Client: The target is a BON domain-containing protein from Planctomycetota, possibly just one domain of it: MNSDALTEPSVEQLEALVQRRLRGPVRNLRLLVGDQGLILQGQSSTYYAKQLAQHTAMEITGLAILANEIEVR

The starting binder is a nanobody: DVQLVESGGGLVQAGGSLGLSCAASGTVSKYNITGWYRQAPGKQREMVATSLTSDITNYADSAKGRFTISRDNAKNTVYLQMNSLKPEDTAVYYCNYRALDLDDPPINYWGQGTQVTVSS

Folding the sequences together gives this model.
């Protein structure tokens, strides 16, 4: 019988889900969850990957993005 | 499938309190982000409170300090305690379970909504 109770994800699980769905890699992705929404951190090689990470994080969490601090290098 | 049953809405005077609950039944993914949203007439549905992790909640500015989201994972139930209610809080309130999966997009389950009316 598989009847585990529903539970919350960890922040690491949320980060992993975002990372898995990204097609343009973002290195060292971190999701900082504050009272007002999300702050994203990490590094990417393109502005497209930076913007995709933001969109993906919003879709997974349902939270607004306070700041996208992913560095494009 | 997941079925969500909301309760606790009603008519209350400004300054009053209401407690909402939302019980989930059926088969769901193990991990869920839960939340409460509301929609006033002529407006888009907006987030009120989200329980993201066991330790992390997020509140709209309009709800901070007045509303508290909590959950009882053993009962698959999420709650919204609303204090110091204002007429601006008048809306239909919806609970949301966002079921997470490793390979598929999240699935959002919504309740039918419960009307909260705050009179001045």
């Amino acid at each position: 019988m598989n009847s585990d109770a529903l539970t919350e994800p960890s922040v690491e699980q949320l980060e992993a889900l975002v990372q898995r769905r990204l097609r343009g890699p973002v290195r060292n992705l971190r999701l900082l969850v504050g009272d007002q929404g999300l702050i994203l951190q990490g590094q990417s090689s393109t502005y497209y990957a930076k913007q995709l990470a933001q969109h993906t994080a919003m879709e997974i969490t349902g939270l607004a993005i306070l700041a996208n601090e992913i560095e494009v290098r | 499938d997941v079925q969500l049953v909301e309760s606790g809405g009603g008519l209350v005077q400004a300054g009053g309190s209401l407690g909402l609950s939302c019980a989930a039944s059926g088969t769901v993914s193990k991990y869920n982000i839960t939340g409460w949203y509301r929609q006033a007439p002529g407006k888009q549905r907006e987030m009120v409170a989200t329980s993201l992790t066991s330790d992390i909640t997020n509140y709209a500015d309009s709800a901070k300090g007045r509303f508290t989201i909590s959950r009882d994972n053993a009962k698959n139930t999420v709650y919204l305690q609303m204090n110091s209610l204002k007429p601006e809080d008048t809306a239909v309130y919806y609970c949301n379970y966002r079921a997470l999966d490793l390979d598929d997009p999240p699935i959002n389950y919504w309740g039918q909504g419960t009307q909260v009316t705050v009179s001045s």

Where do they meet?

Consultant: The structures and binding effects here are all computed, and none of these binders has been made or measured. Numbering runs sequentially along each chain, without an antibody scheme. The binder's CDR1 and nearby framework lie along the target's N-terminal loop, around Leu6 to Pro9. CDR2 covers a hydrophobic patch formed by the target's Leu14, Val33, Thr61 and Leu63. CDR3 reaches the target's helices at Leu17, Arg20, Arg21, Glu59 and Ile60.

Client: What does D103E do in CDR3?

Consultant: It is predicted to leave binding about the same. The binder's Asp103 forms a salt bridge with the target's Arg20, whereas the longer glutamate only grazes that arginine. The bridge seems dispensable here, though Thr53 in CDR2 also gains contact with the target's Pro9 and Ser10. The starting design remains the incumbent, our best so far.

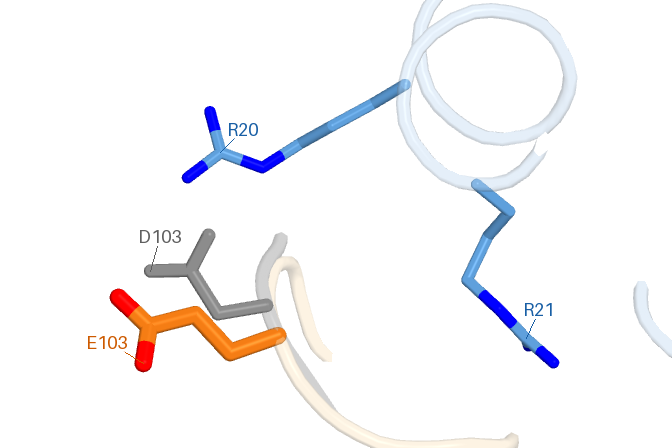
D103E beside the target's Arg20 and Arg21, with the old side chain gray, the new one orange and target residues blue. Here and below, any dashes link polar atoms that lie close in one sampled model; the text counts only contacts that most of the models share.

Client: And N32G, in CDR1?

Consultant: Predicted binding is essentially unchanged, so the incumbent stays. The binder's Asn32 hydrogen-bonds to the target's Thr7 backbone to backbone, and glycine can do that equally well. The binder's Lys30 loses its hold on Thr7, with no evident net cost.

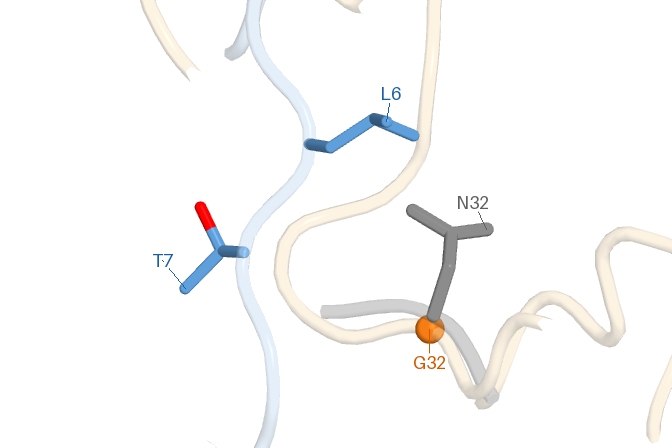
N32G with the target's Leu6 and Thr7.

Client: What about V28F, in the same loop?

Consultant: That mutation is predicted to strengthen binding. The binder's Val28 touches only the target's Leu6, while phenylalanine extends across Ser3, Asp4, Ala5 and Leu6. The broad ring probably gives this stretch of loop more surface to rest against. The neighbors adjust too: the binder's Lys30 lets go of the target's Thr7, while Asn32 gains contact with Leu6 and another hydrogen bond to the Thr7 backbone. This mutant becomes the incumbent.

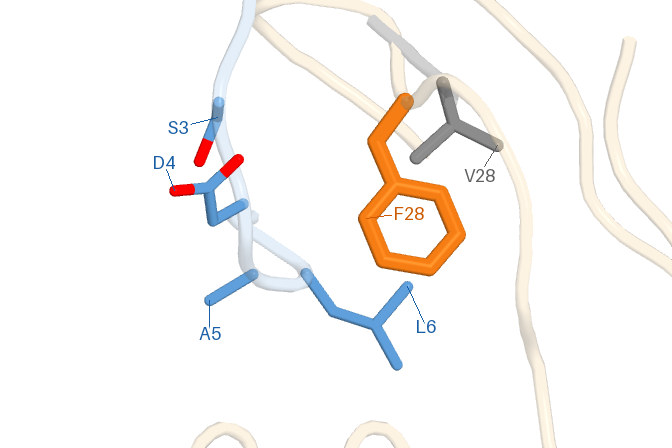
V28F with the target's Ser3, Asp4, Ala5 and Leu6.

Client: How does T53S fare in CDR2?

Consultant: It is expected to weaken binding. The binder's Thr53 rests against the target's Pro9, Ser10 and Val11; serine, a methyl group smaller, merely brushes Glu8 and Pro9. The binder's Ile33 also loses Pro9. New hydrogen bonds from the binder's Ser51 and Ser54 to the target's Glu8 apparently fail to make up for the lost packing. Threonine stays.

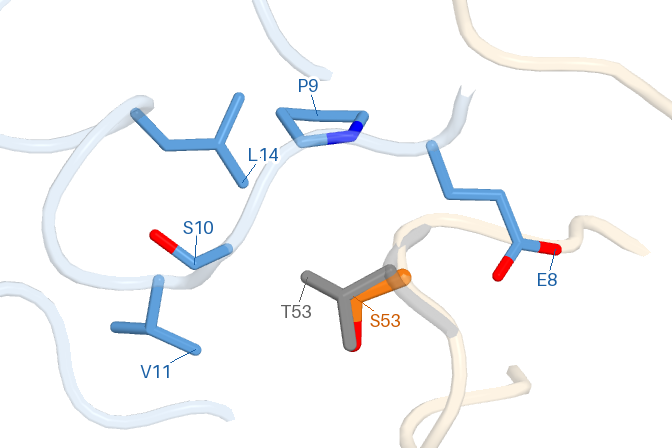
T53S with the target's Glu8, Pro9, Ser10, Val11 and Leu14.

Client: What happens with D103Y?

Consultant: No real change in binding is predicted. Tyrosine gives up the salt bridge from the binder's Asp103 to the target's Arg20, and makes only glancing contact with Arg20 and Arg21. Again the design tolerates losing that charge pair, and the incumbent stands.

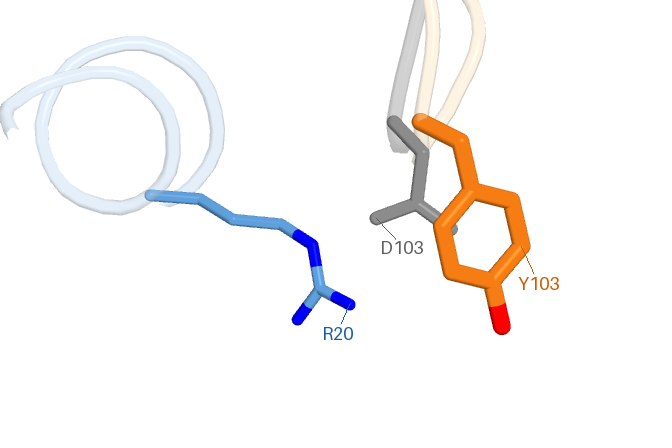
D103Y with the target's Arg20.

Client: And next door, L102D?

Consultant: Stronger binding is predicted. Both leucine and aspartate lie against the target's Arg20, and no new salt bridge appears. The binder's Leu100 even loses contact with the target's Pro9, and its Asp104 loses a backbone hydrogen bond to Arg21. The contacts therefore don't explain the gain, although a small polar group may suit this charged surface better than a greasy one. The new incumbent carries V28F and L102D.

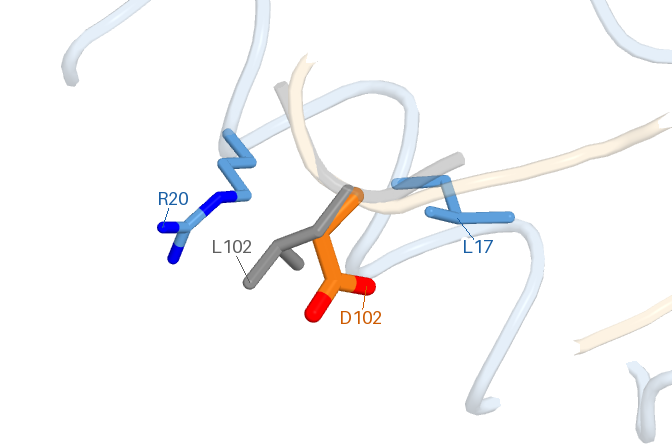
L102D with the target's Leu17 and Arg20.

Client: What does N32F do?

Consultant: It is predicted to weaken binding sharply. In the incumbent, the binder's Asn32 touches the target's Leu6 and Thr7 and bonds to the Thr7 backbone through both its main chain and its side chain. Phenylalanine keeps the main-chain bond and the Leu6 contact but loses the rest. The binder's Phe28, Leu52 and Thr53 also lose the target's Ala5, Thr61 and Pro9, respectively. Since glycine is tolerated in the starting design, the ring's bulk is a likelier culprit than the missing amide alone. Asn32 is kept.

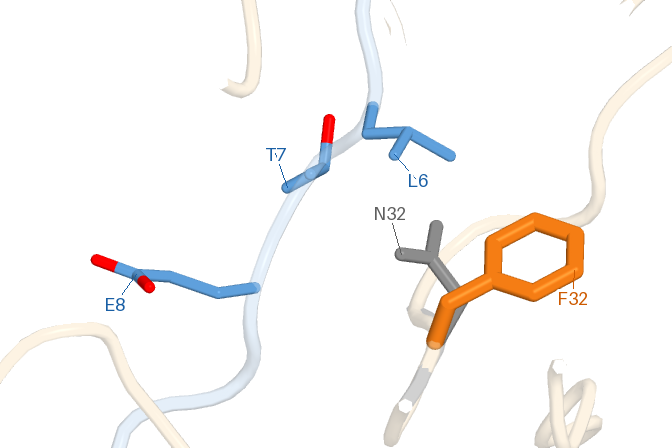
N32F with the target's Leu6, Thr7 and Glu8.

Client: How about D104S, in CDR3?

Consultant: Binding is expected to hold steady. Aspartate and serine both sit at the very edge of contact with the target's Arg21, so there is little to lose. The binder's Asp102 gains a backbone hydrogen bond to the target's Arg20, but the incumbent is not displaced.

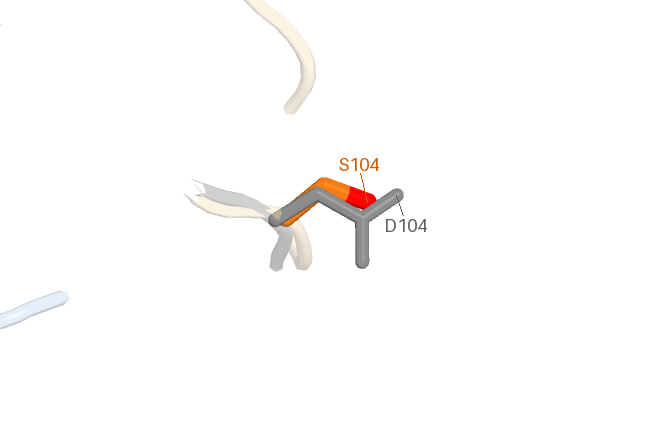
D104S, with no target residue near enough to be drawn.

Client: And I56W, in CDR2?

Consultant: The prediction is weaker binding. Tryptophan touches the target's Val33, as the binder's Ile56 does. However, the binder's Leu52 loses the target's Leu14 and Val33, and its Ile33 loses Pro9. The large indole plausibly props neighboring residues away from the target, so isoleucine stays.

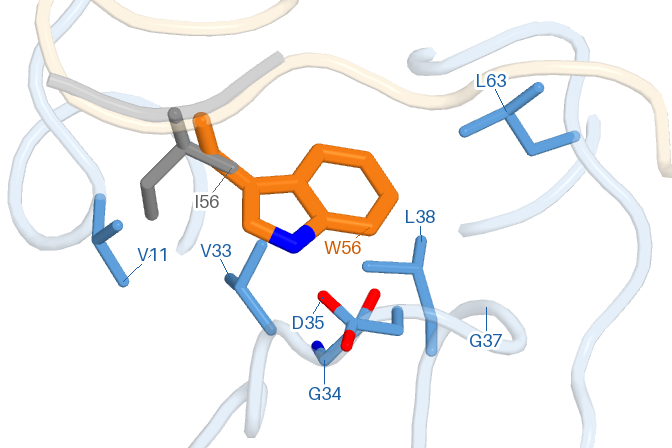
I56W amid the target's Val11, Val33, Gly34, Asp35, Gly37, Leu38 and Leu63.

Client: What about D103E, now that Phe28 and Asp102 are present?

Consultant: Predicted binding stays level. This time glutamate preserves the salt bridge that the binder's Asp103 makes with the target's Arg20. Either acid can evidently reach the arginine, and the extra length offers no advantage. The incumbent keeps aspartate.

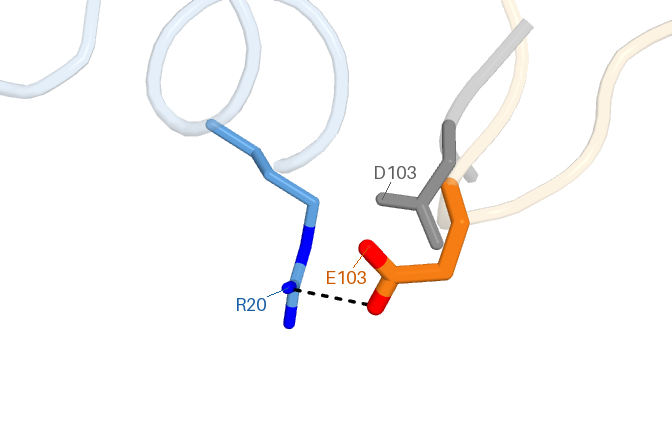
D103E with the target's Arg20.

Client: How does L52V fare in CDR2?

Consultant: It makes little difference to predicted binding. The binder's Leu52 spans the target's Leu14, Val33, Thr61 and Leu63, while the shorter valine reaches only Leu63. The contacts don't explain why that loss costs so little. It does suggest that losing Leu52's contacts is not the whole story behind I56W. Leucine is retained.

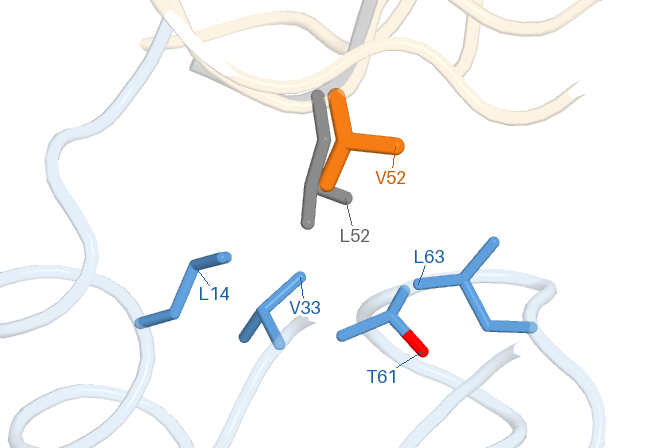
L52V with the target's Leu14, Val33, Thr61 and Leu63.

Client: What does D102N do?

Consultant: It is predicted to bind about as well as the incumbent, which stays. Like the binder's Asp102, asparagine lies against the target's Arg20, and it adds a backbone hydrogen bond there. The binder's Leu100 trades the target's Ile60 for Pro9. Because the neutral amide matches the acid, the advantage over leucine probably comes from small size or polarity more than from charge.

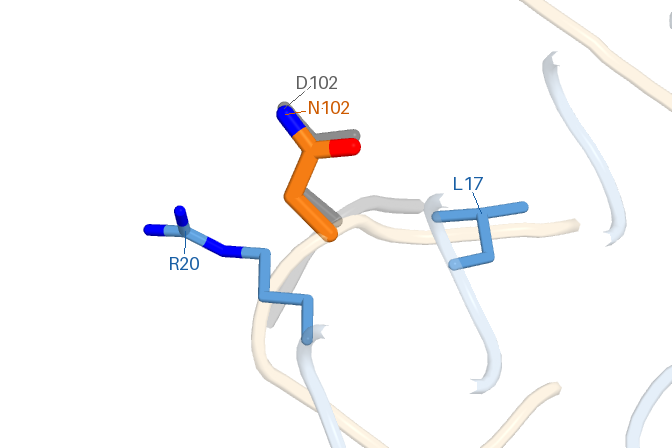
D102N with the target's Leu17 and Arg20.

Client: And Y31W, in CDR1?

Consultant: Neither stronger nor weaker binding is predicted. The binder's Tyr31 touches the target's Thr7, Pro9 and Gln13 and hydrogen-bonds to Gln13. Tryptophan keeps the Pro9 and Gln13 contacts, gives up Thr7 and the hydrogen bond, and reaches Leu17. That looks like an even trade, and tyrosine stays.

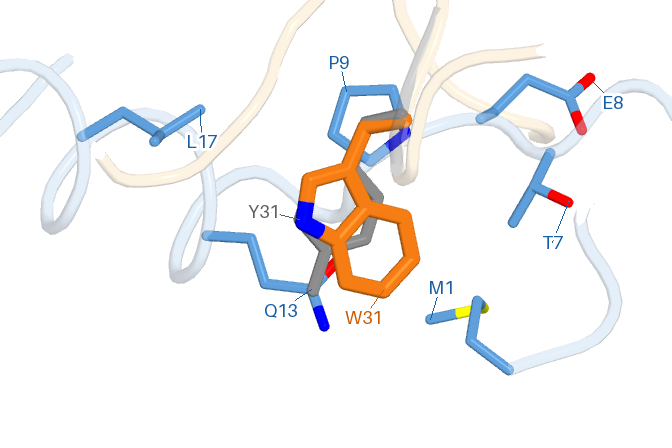
Y31W with the target's Met1, Thr7, Glu8, Pro9, Gln13 and Leu17.

Client: What happens with D103A?

Consultant: This mutation is predicted to weaken binding. The salt bridge from the binder's Asp103 to the target's Arg20 disappears, and alanine offers only a backbone hydrogen bond to Arg21. The binder's Asp102 also loses Arg20, and its Ile33 loses the target's Pro9. The bridge alone is an unlikely explanation, since earlier glutamate and tyrosine mutants lose it harmlessly, albeit alongside Leu102. Perhaps so small a side chain lets CDR3 settle differently. Asp103 stays.

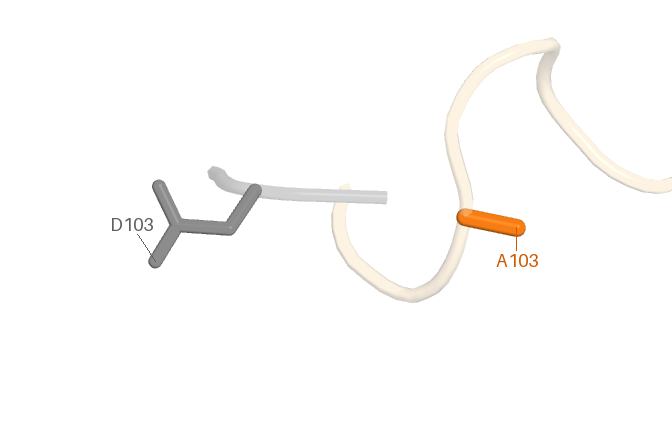
D103A, with the old binder laid onto the new pose and no target residue close enough to be drawn.

Client: How about N58V, in CDR2?

Consultant: Binding is predicted to strengthen. The binder's Asn58 hydrogen-bonds to the backbone of the target's Gly34 and Asp35 and touches Leu63. Valine gives up those bonds, keeps Leu63 and adds contact with Gln36. The binder's Thr50 also meets Leu63, and its Lys64 meets Asp35. A compact nonpolar group probably suits the rim of this hydrophobic patch better than an amide, which must shed water to make its bonds. N58V joins V28F and L102D in the incumbent.

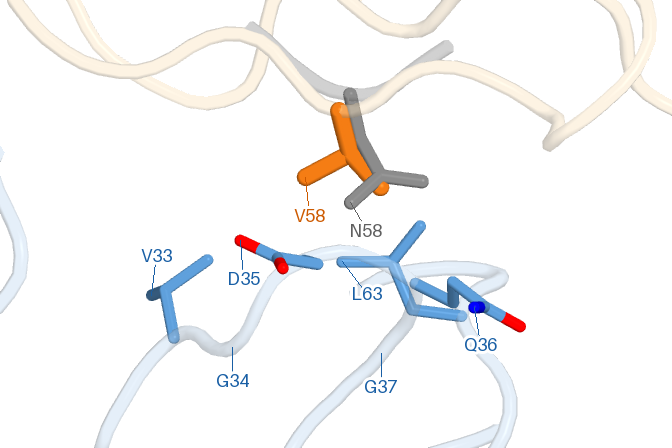
N58V with the target's Val33, Gly34, Asp35, Gln36, Gly37 and Leu63.

Client: And I56T?

Consultant: Expected binding hardly moves. Threonine maintains the contact that the binder's Ile56 makes with the target's Val33, though the binder's Lys64 slips off Asp35. Together with the tryptophan result, this suggests that modest size matters more here than being fully hydrophobic. The incumbent is unchanged.

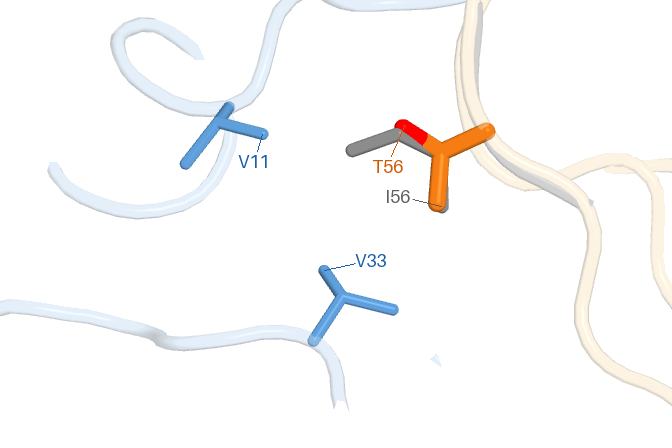
I56T with the target's Val11 and Val33.

Client: What does T34M do in CDR1?

Consultant: It leaves predicted binding much as it is. The binder's Thr34 has no consistent contact with the target, while methionine reaches the target's Leu6. The binder's Phe28, Tyr97 and others already surround that leucine, so further coverage may add little. Threonine stays.

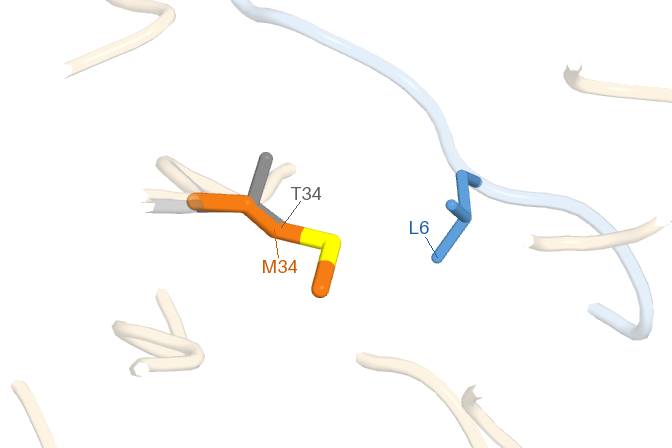
T34M with the target's Leu6.

Client: Which design comes out best overall?

Consultant: The one carrying V28F, L102D and N58V. It is predicted to bind far more strongly than the starting design, and its interface is modelled with confidence. Its sequence is: DVQLVESGGGLVQAGGSLGLSCAASGTFSKYNITGWYRQAPGKQREMVATSLTSDITVYADSAKGRFTISRDNAKNTVYLQMNSLKPEDTAVYYCNYRALDDDDPPINYWGQGTQVTVSS

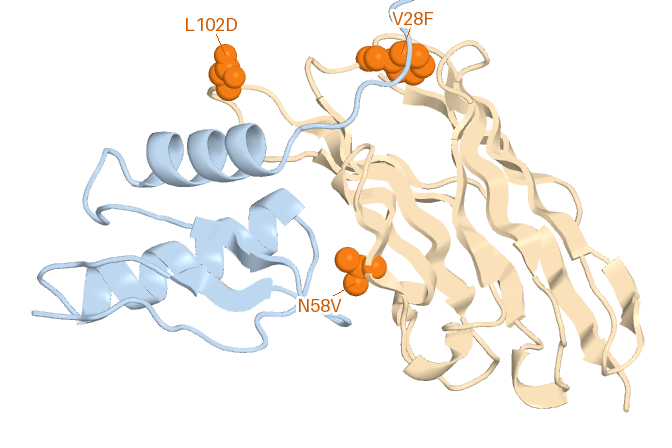
The final complex, with the target pale blue, the binder pale orange and the side chains that differ from the start shown as orange spheres.

Client: So what does this target want from a binder?

Consultant: Along the target's N-terminal loop, the predictions favor a broad aromatic at binder position 28, an aromatic at 31, a small residue at 32 whose backbone pairs with the target's Thr7, and threonine at 53 against Pro9. The binder's Arg71, Asn73 and Asn76 also hold the target's Leu6 and Glu8, though no mutant probes them.

Around the target's Val33 and Leu63, they favor compact side chains: leucine or valine at binder position 52, isoleucine or threonine at 56, and valine at 58.

By the target's Arg20, they favor aspartate or asparagine at binder position 102 and an acid at 103, with tyrosine tolerated there alongside Leu102. The binder's Arg98, Leu100 and Pro106 cover the target's Glu59 to Thr61, and their alternatives are unexplored.

The predictions argue against bulky rings at binder positions 32 and 56, and against trimming 53 to serine or 103 to alanine. Fit seems to matter most, since an added contact or hydrogen bond often brings no predicted gain.